# Designing a minibinder against a NUDIX hydrolase

The surface this binder covers, on a NUDIX hydrolase from a Gemmatimonadaceae bacterium, spans a glutamate-rich helix, neighbouring loops and a stretch of strands. The 66-residue minibinder meets it with two helices and a C-terminal tail.

Target sequence: MSDRHPGADEPPRHVVAVLGLVSNERSEVLLLEGRHGWELPGGQVEEGESLLEALAREVFEETGVEIAVDRLAGVYTNRTAPARVVIAFHCHAIAGEPTPSVESPRVEWVAREAALERPARPATVDRLRELLAADRGVIYRAYDSDPYRPGASRRI

Starting binder: NEEERRARRKLRRFLRVLLIYLHRALRKSSDPGARAAIRRQIAIASPMLKAVLDAQEADGTDPRNF

Predicted complex (target, then binder):
Amino acid sequence: MSDRHPGADEPPRHVVAVLGLVSNERSEVLLLEGRHGWELPGGQVEEGESLLEALAREVFEETGVEIAVDRLAGVYTNRTAPARVVIAFHCHAIAGEPTPSVESPRVEWVAREAALERPARPATVDRLRELLAADRGVIYRAYDSDPYRPGASRRI
Amino acid sequence: NEEERRARRKLRRFLRVLLIYLHRALRKSSDPGARAAIRRQIAIASPMLKAVLDAQEADGTDPRNF
């Protein structure tokens, strides 16, 4: 917003977002096609929500799928303004069917072997690759946007 | 203003959930009259959600921008 700039006396602000790598019983992963191509389900954490509440809400609102969270899988920092922290989880589906919407005309279970072929945005491709490969530990990486410049990926 | 943005986020959330349940109801219904009624409700709610999304994009508050 052009009307508000943080001053020296205000705490820094970061947008916090959550993402889910949601698997089903066939080990397929849930992807949705939005205006920027295929993406993982997720969104911004609202005031008053825990990270897990926000994730369950966003996945349901975007896809109609209900989830259980299995573990923390990744933490990402986008250093380009507005600053963002993106927290990614491994999840599994417990109910519901993928449901297309106005903002996501396709919402699909995609075989893991084919999932990386779907996204167009490099940041999404990098996160999906890392999250698919994350069998333990937490992936940790900073990056810049506009243009996309990935930092080193670390498992911690 | 901030009050308007908060109201848009609440309306967006409400409409997203409403449309999920309308589509579930449509999938479960076989009665032609019920299906027509559900389709009419979807036809009203979908453009409302689109308008909210367009307003958020114009205001630079698109929540998928991360």
């Amino acid at each position: 917003m052009s009307d508000r700039h943080p001053g020296a006396d205000e705490p820094p602000r970061h947008v916090v977002a959550v993402l889910g790598l949601v698997s089903n019983e066939r080990s397929e992963v849930l992807l949705l096609e939005g205006r920027h191509g295929w993406e993982l389900p997720g969104g911004q954490v609202e005031e008053g929500e825990s990270l897990l509440e926000a994730l369950a809400r966003e996945v349901f609102e975007e896809t109609g799928v209900e989830i259980a969270v299995d573990r923390l899988a990744g933490v990402y920092t986008n250093r380009t303004a507005p600053a963002r922290v993106v927290i990614a989880f491994h999840c599994h589906a417990i109910a519901g069917e993928p449901t297309p919407s106005v903002e996501s005309p396709r919402v699909e279970w995609v075989a893991r072997e084919a999932a990386l072929e779907r996204p167009a945005r490099p940041a999404t491709v990098d996160r999906l690759r890392e999250l698919l490969a994350a069998d333990r530990g937490v992936i940790y990486r900073a990056y810049d946007s506009d243009p996309y410049r990935p930092g080193a990926s670390r498992r911690i | 203003n901030e009050e308007e943005r908060r109201a848009r986020r609440k309306l967006r959330r409400f409409l997203r959930v409403l449309l999920i349940y309308l589509h579930r109801a449509l999938r479960k219904s076989s009665d032609p009259g019920a299906r027509a009624a559900i389709r009419r409700q979807i036809a009203i709610a979908s453009p409302m959600l689109k308008a909210v999304l367009d307003a958020q994009e114009a205001d630079g508050t698109d929540p998928r921008n991360f």

All structures and outcomes here are computational predictions, and none has been checked by experiment. Each round makes substitutions in the template, the best binder so far, and is judged against it.

## Round 1

Q: What happens with L49K in the binder's second helix and F66R at the end of its tail?

A: Predicted affinity decreases, and the template stays. Binder K49 trades packing on target V102 for a salt bridge with E103. Binder F66 rested on target A17, L19, G43, R84 and V86, whereas arginine hydrogen-bonds to the backbone of L40 and G42. The pose shifts and the first helix loses some salt bridges, so the new polar contacts apparently fail to compensate.

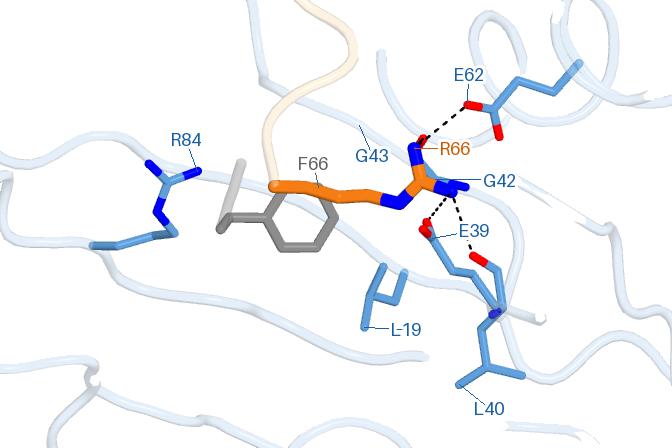
F66R near target L19, L40, G42 and G43, with the old side chain gray, the new one orange and target residues blue. Throughout, dashed lines are the polar contacts of just the one model drawn; some don't hold up in repeat predictions, and the text doesn't count them.

## Round 2

Q: How does the binder fare with S46N in the second helix and N65D in the tail?

A: Predicted affinity increases, making this the new template. Binder N46 packs against target V102, which serine only grazed. Binder D65 keeps the backbone hydrogen bond to target R84 and adds a salt bridge with it. Either substitution could be responsible.

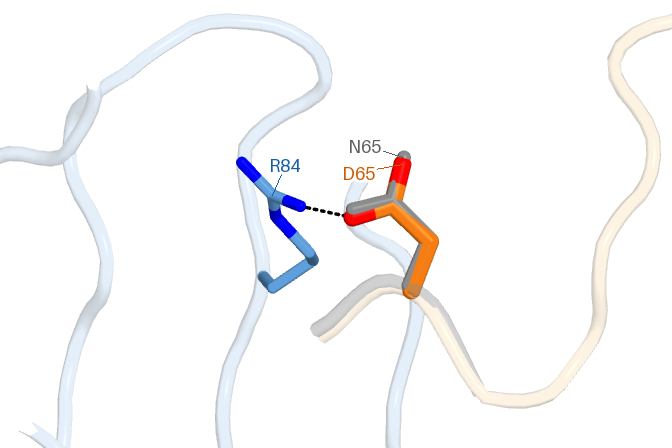
N65D beside target R84.

## Round 3

Q: What follows from N1D at the binder's N-terminus, Q56E in the second helix and the reversion D65N?

A: Predicted affinity is essentially unchanged, so the template stands. Binder positions 1 and 56 make no lasting target contact before or after. Binder N65 loses both the salt bridge and the hydrogen bond to target R84, which suggests that neither is essential.

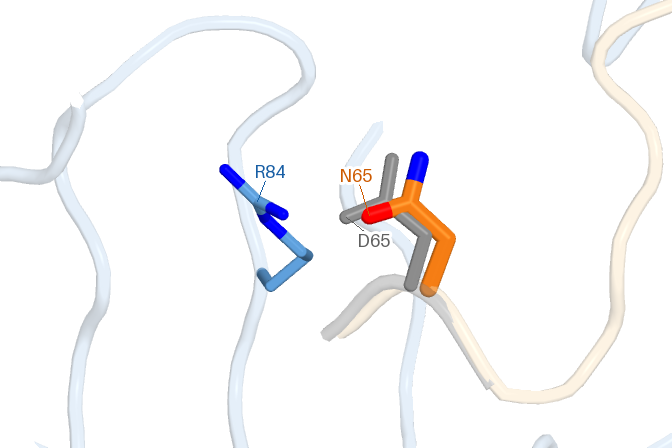
D65N beside target R84.

## Round 4

Q: What do L53E in the second helix and F66M in the tail do?

A: Predicted affinity decreases sharply, and both are dropped. Binder E53 still touches target E103, but now sets one negative charge against another, and binder R12 loses its salt bridge to that glutamate. Binder M66 retains most of phenylalanine's packing and gains backbone hydrogen bonds to target N78 and Y143. Repulsion is the likelier culprit, though it is not isolated.

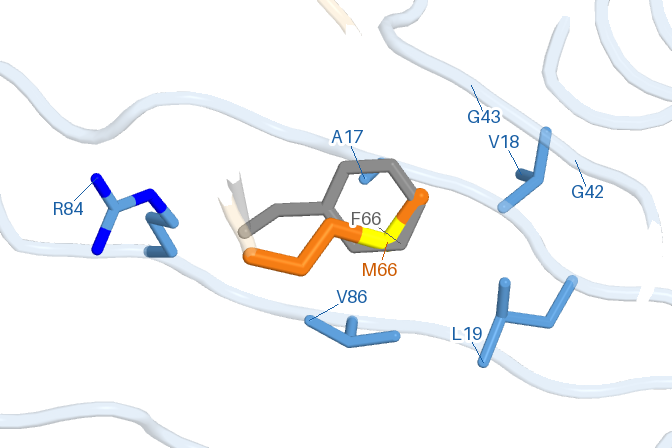
F66M among target A17, L19, G43 and V86.

## Round 5

Q: Suppose the first helix takes R16D, and the second L49T and L53G?

A: The result is a large decrease in predicted affinity, and nothing is kept. Binder R16 formed salt bridges with target E58, E61, E62 and E103; aspartate loses them and brings a like charge to E61. Binder T49 still packs on target V102, but G53, lacking a side chain, hardly reaches E103. Charge reversal inside an acidic cluster probably explains much of the loss.

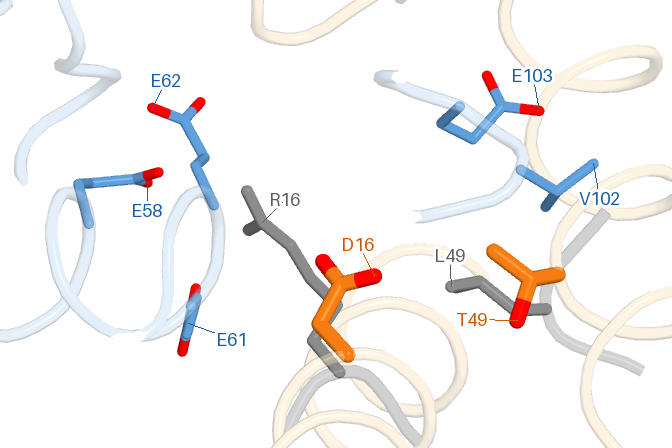
R16D and L49T with target E58, E61, E62, V102 and E103.

## Round 6

Q: What about R27M in the first helix with L53R in the second?

A: Predicted affinity decreases, leaving the template in place. Binder position 27 only brushes target E97 with either side chain. Binder R53 replaces leucine's packing on target E103 with a salt bridge. The charges match, but leucine's nonpolar bulk may be worth more here.

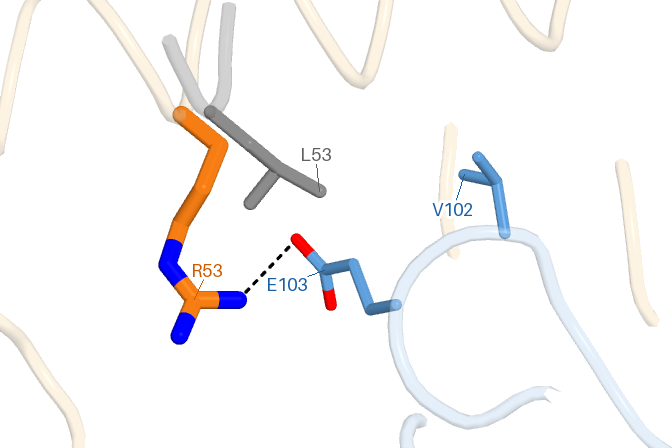
L53R near target V102 and E103.

## Round 7

Q: How do R13N and I20L, both in the first helix, affect the design?

A: They decrease predicted affinity and are discarded. Binder R13 had salt bridges with target E46 and E61; neutral asparagine offers only a hydrogen bond to E46 and packing on E61. Binder L20 preserves isoleucine's contacts with target F60, G64 and T99 and adds E61, so the lost charge is the more evident suspect.

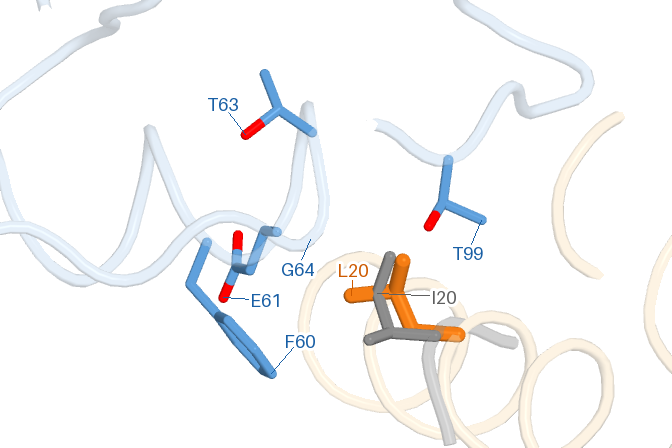
I20L against target F60, E61, G64 and T99.

## Round 8

Q: What happens when the tail takes R64V and D65F?

A: Predicted affinity holds about level, and the template is retained. Binder V64 gives up arginine's salt bridges with target E39 and E62 and its hydrogen bonds to the L40 and G42 backbone. Binder F65 loses the bonds to target R84 and makes only glancing contacts. The contacts do not explain why so much can go at no clear cost.

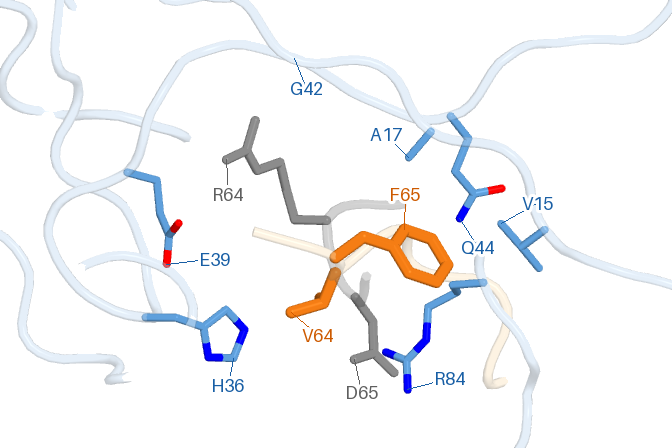
R64V and D65F near target E39, G42, Q44 and R84.

## Round 9

Q: What comes of E2D and R13K in the first helix?

A: There is no clear change in predicted affinity, and neither carries forward. Binder position 2 stays clear of the target. Binder K13 keeps the salt bridge with target E46 and packs on E61, though it no longer pairs with that charge. Lysine seems an adequate stand-in.

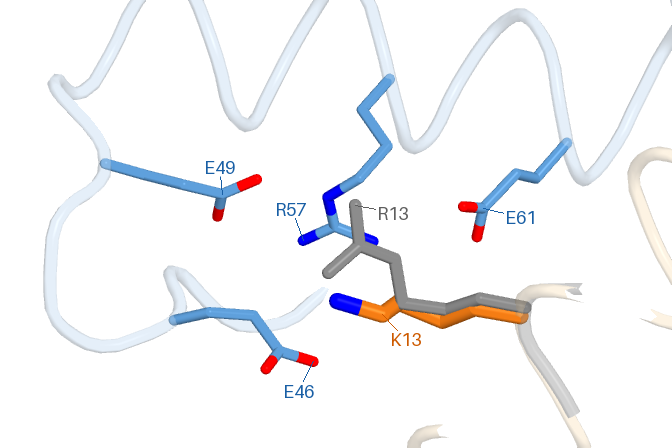
R13K among target E46, R57 and E61.

## Round 10

Q: How does L53R in the second helix fare alongside F66H in the tail?

A: Predicted affinity decreases, so the pair is set aside. This time binder R53 packs on target E103 and hydrogen-bonds to its backbone, but lies near the like charge of R35. Binder H66 loses phenylalanine's packing and merely skims target L19 and R127. A more polar ring plausibly suits that largely nonpolar patch less well.

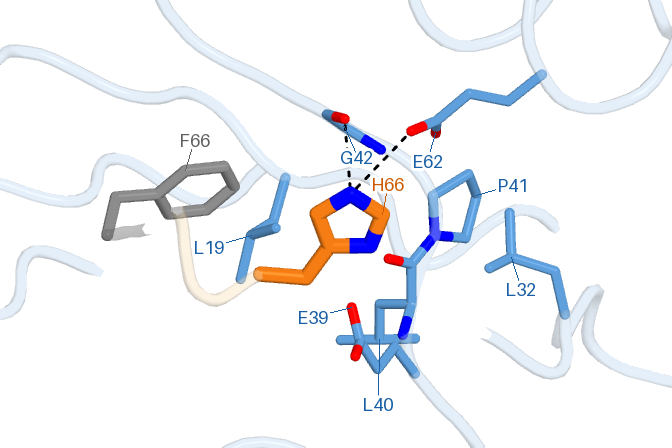
F66H near target L19, E39, L40 and G42, with the old binder overlaid on the new pose.

## Round 11

Q: What if lysine replaces arginine through R13K in the first helix and R64K in the tail?

A: Predicted affinity stays much the same, as does the template. Binder K13 again pairs with target E46. Binder K64 reproduces arginine's salt bridges with target E39 and E62 and its hydrogen bonds to the L40 and G42 backbone. With charge and most of the reach preserved, little changes.

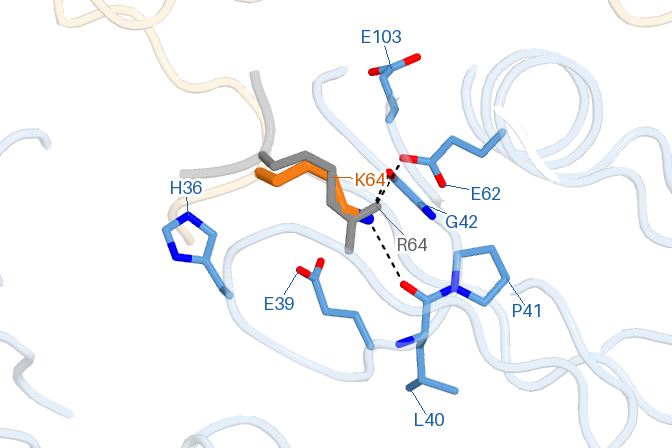
R64K with target E39, L40, G42 and E62.

## Round 12

Q: Where do the second-helix reversion N46S and the tail substitution F66I lead?

A: They lead to a decrease in predicted affinity and are not adopted. Binder S46 largely loses contact with target V102. Binder I66 packs on target A17, L19 and V86 and gains a backbone hydrogen bond to Y143, but misses G43 and R84. Both side chains are smaller, and either loss of packing could matter.

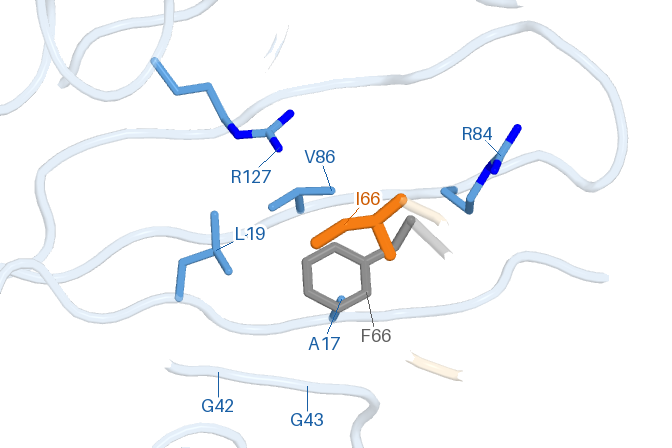
F66I among target A17, L19, G43, R84 and V86.

## Round 13

Q: What is the effect of R16I in the first helix and P63I in the tail?

A: Predicted affinity decreases steeply, and the template remains. Binder position 63 scarcely meets target Q44 either way. Binder I16 still packs on target E61 but forfeits all of arginine's salt bridges. Unlike aspartate in round 5, it adds no repulsion, suggesting that losing the arginine is costly in itself.

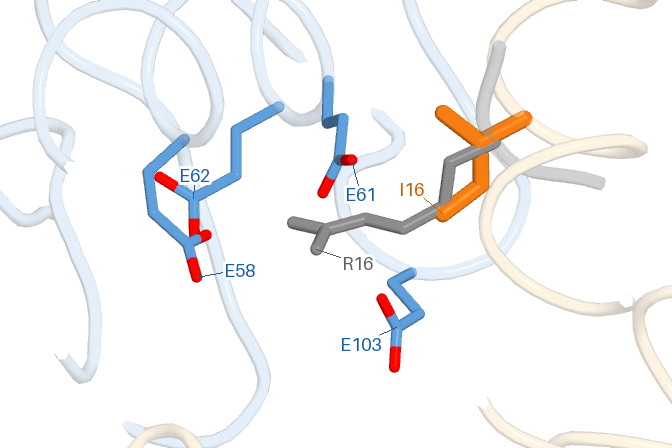
R16I facing target E58, E61, E62 and E103.

## Round 14

Q: What do L19I in the first helix and E57D in the second bring?

A: Predicted affinity increases, and both enter the template. Binder I19 packs against target S101, where leucine had no stable contact. The shorter binder D57 keeps the salt bridge with target R35. Binder V17 also gains contact with target E61, and binder N46 and K50 with target V102, so the helices may be seated better overall.

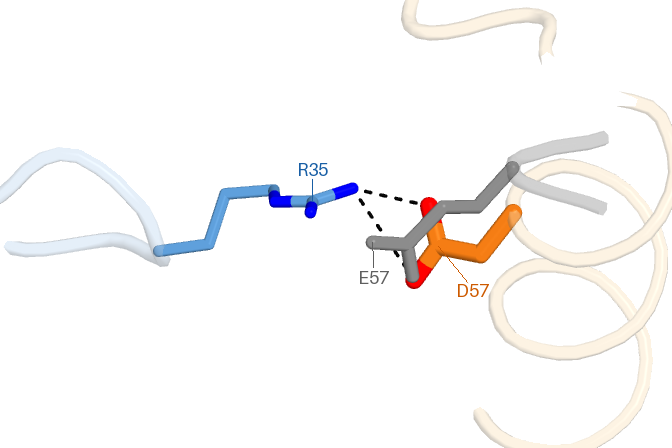
E57D beside target R35.

## Round 15

Q: How does the first helix respond to R13D with R16K?

A: A large decrease in predicted affinity follows, and both are rejected. Binder D13 gains a salt bridge with target R57 but faces the like charges of E46 and E61. Binder K16 pairs only with target E103, losing E58, E61 and E62. Repulsion and lysine's more limited bonding may both contribute.

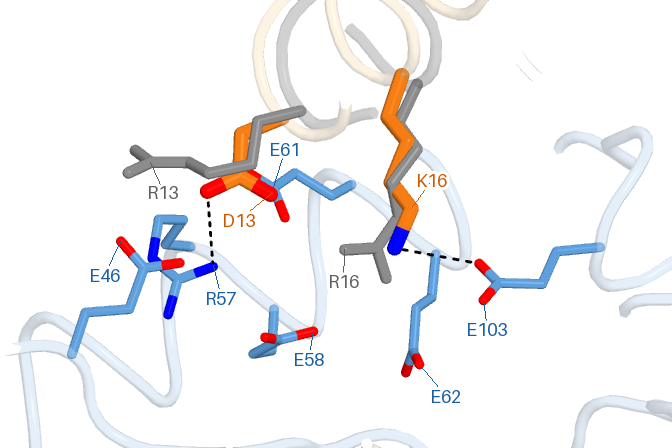
R13D and R16K with target E46, R57, E58, E61, E62 and E103.

## Round 16

Q: What happens with R8L and K28A in the first helix and D57Y in the second?

A: Predicted affinity increases, giving a new template. Binder positions 8 and 28 have no consistent target contact in either form. Binder Y57 exchanges the salt bridge with target R35 for packing, as aromatic rings often do well against arginine. Binder F66 also gains a backbone hydrogen bond to target Y143. Tyrosine is a plausible cause, but indirect effects of the other substitutions remain possible.

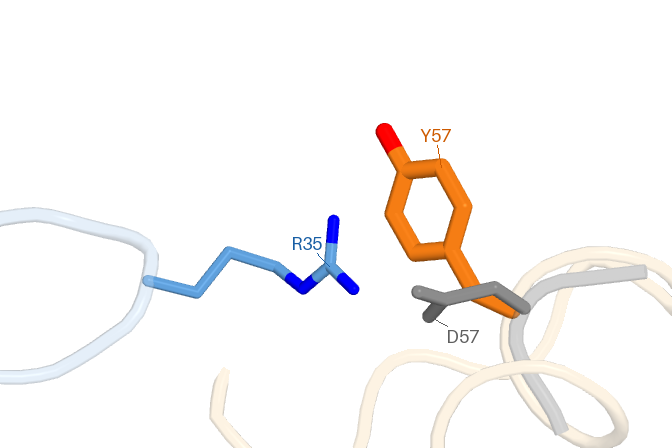
D57Y beside target R35.

## Round 17

Q: What do R12K and H23L in the first helix change?

A: Predicted affinity decreases, and the template is kept. Binder K12 loses arginine's salt bridge with target E103, and binder L23 only grazes target T99, where histidine packed. Binder I19 and I20 also lose contact with target S101 and T99, suggesting a looser hold on that loop.

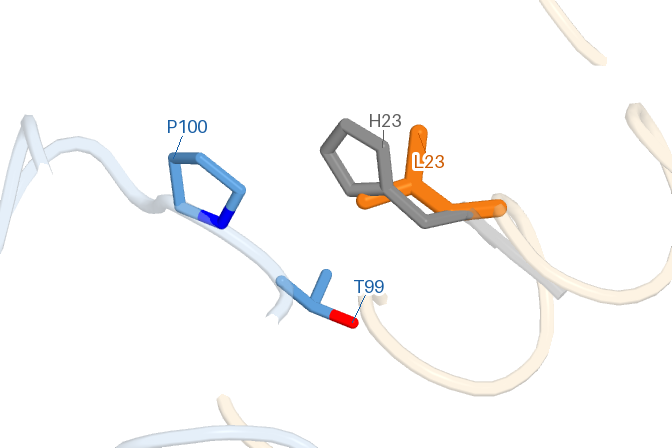
H23L near target T99 and P100.

## What this target wants

The best design is the template from round 16, carrying R8L, L19I, K28A, S46N, E57Y and N65D. Its interface is modelled with confidence, and its predicted affinity is far above that of the start.

Final binder: NEEERRALRKLRRFLRVLIIYLHRALRASSDPGARAAIRRQIAIANPMLKAVLDAQYADGTDPRDF

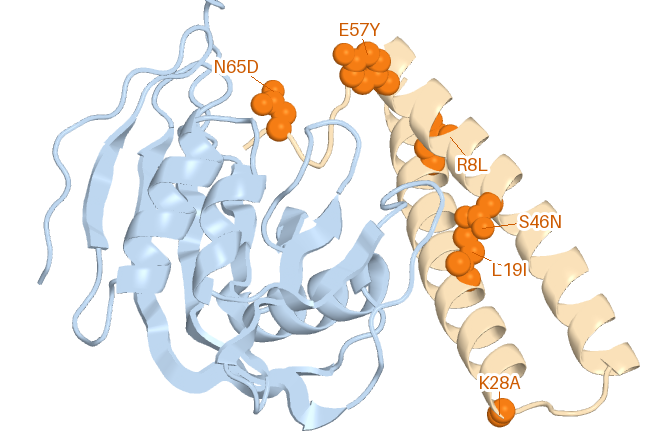
The final complex, with the target pale blue, the binder pale orange and side chains that differ from the start as orange spheres.

Because substitutions always came in groups, the role of each position is an inference. Above all, the predictions favor positive charge facing the target's glutamates. Binder position 16 calls for arginine, since every design replacing it suffers a large predicted loss. Position 13 accepts arginine or lysine, while position 12 appears to prefer arginine.

Packing supplies much of the rest. Binder I19, I20, Y21 and H23 cover target F60, T99 and S101, while binder N46, L49 and L53 cover target V102 and E103. The predictions favor keeping those leucines, along with tyrosine at binder position 57 against target R35 and phenylalanine at binder position 66 against target A17, L19 and V86. Binder positions 64 and 65 look tolerant despite their polar contacts.

The predictions argue against acidic side chains at binder positions 13, 16 and 53, against replacing binder F66, and against trading leucine's packing for a salt bridge with target E103.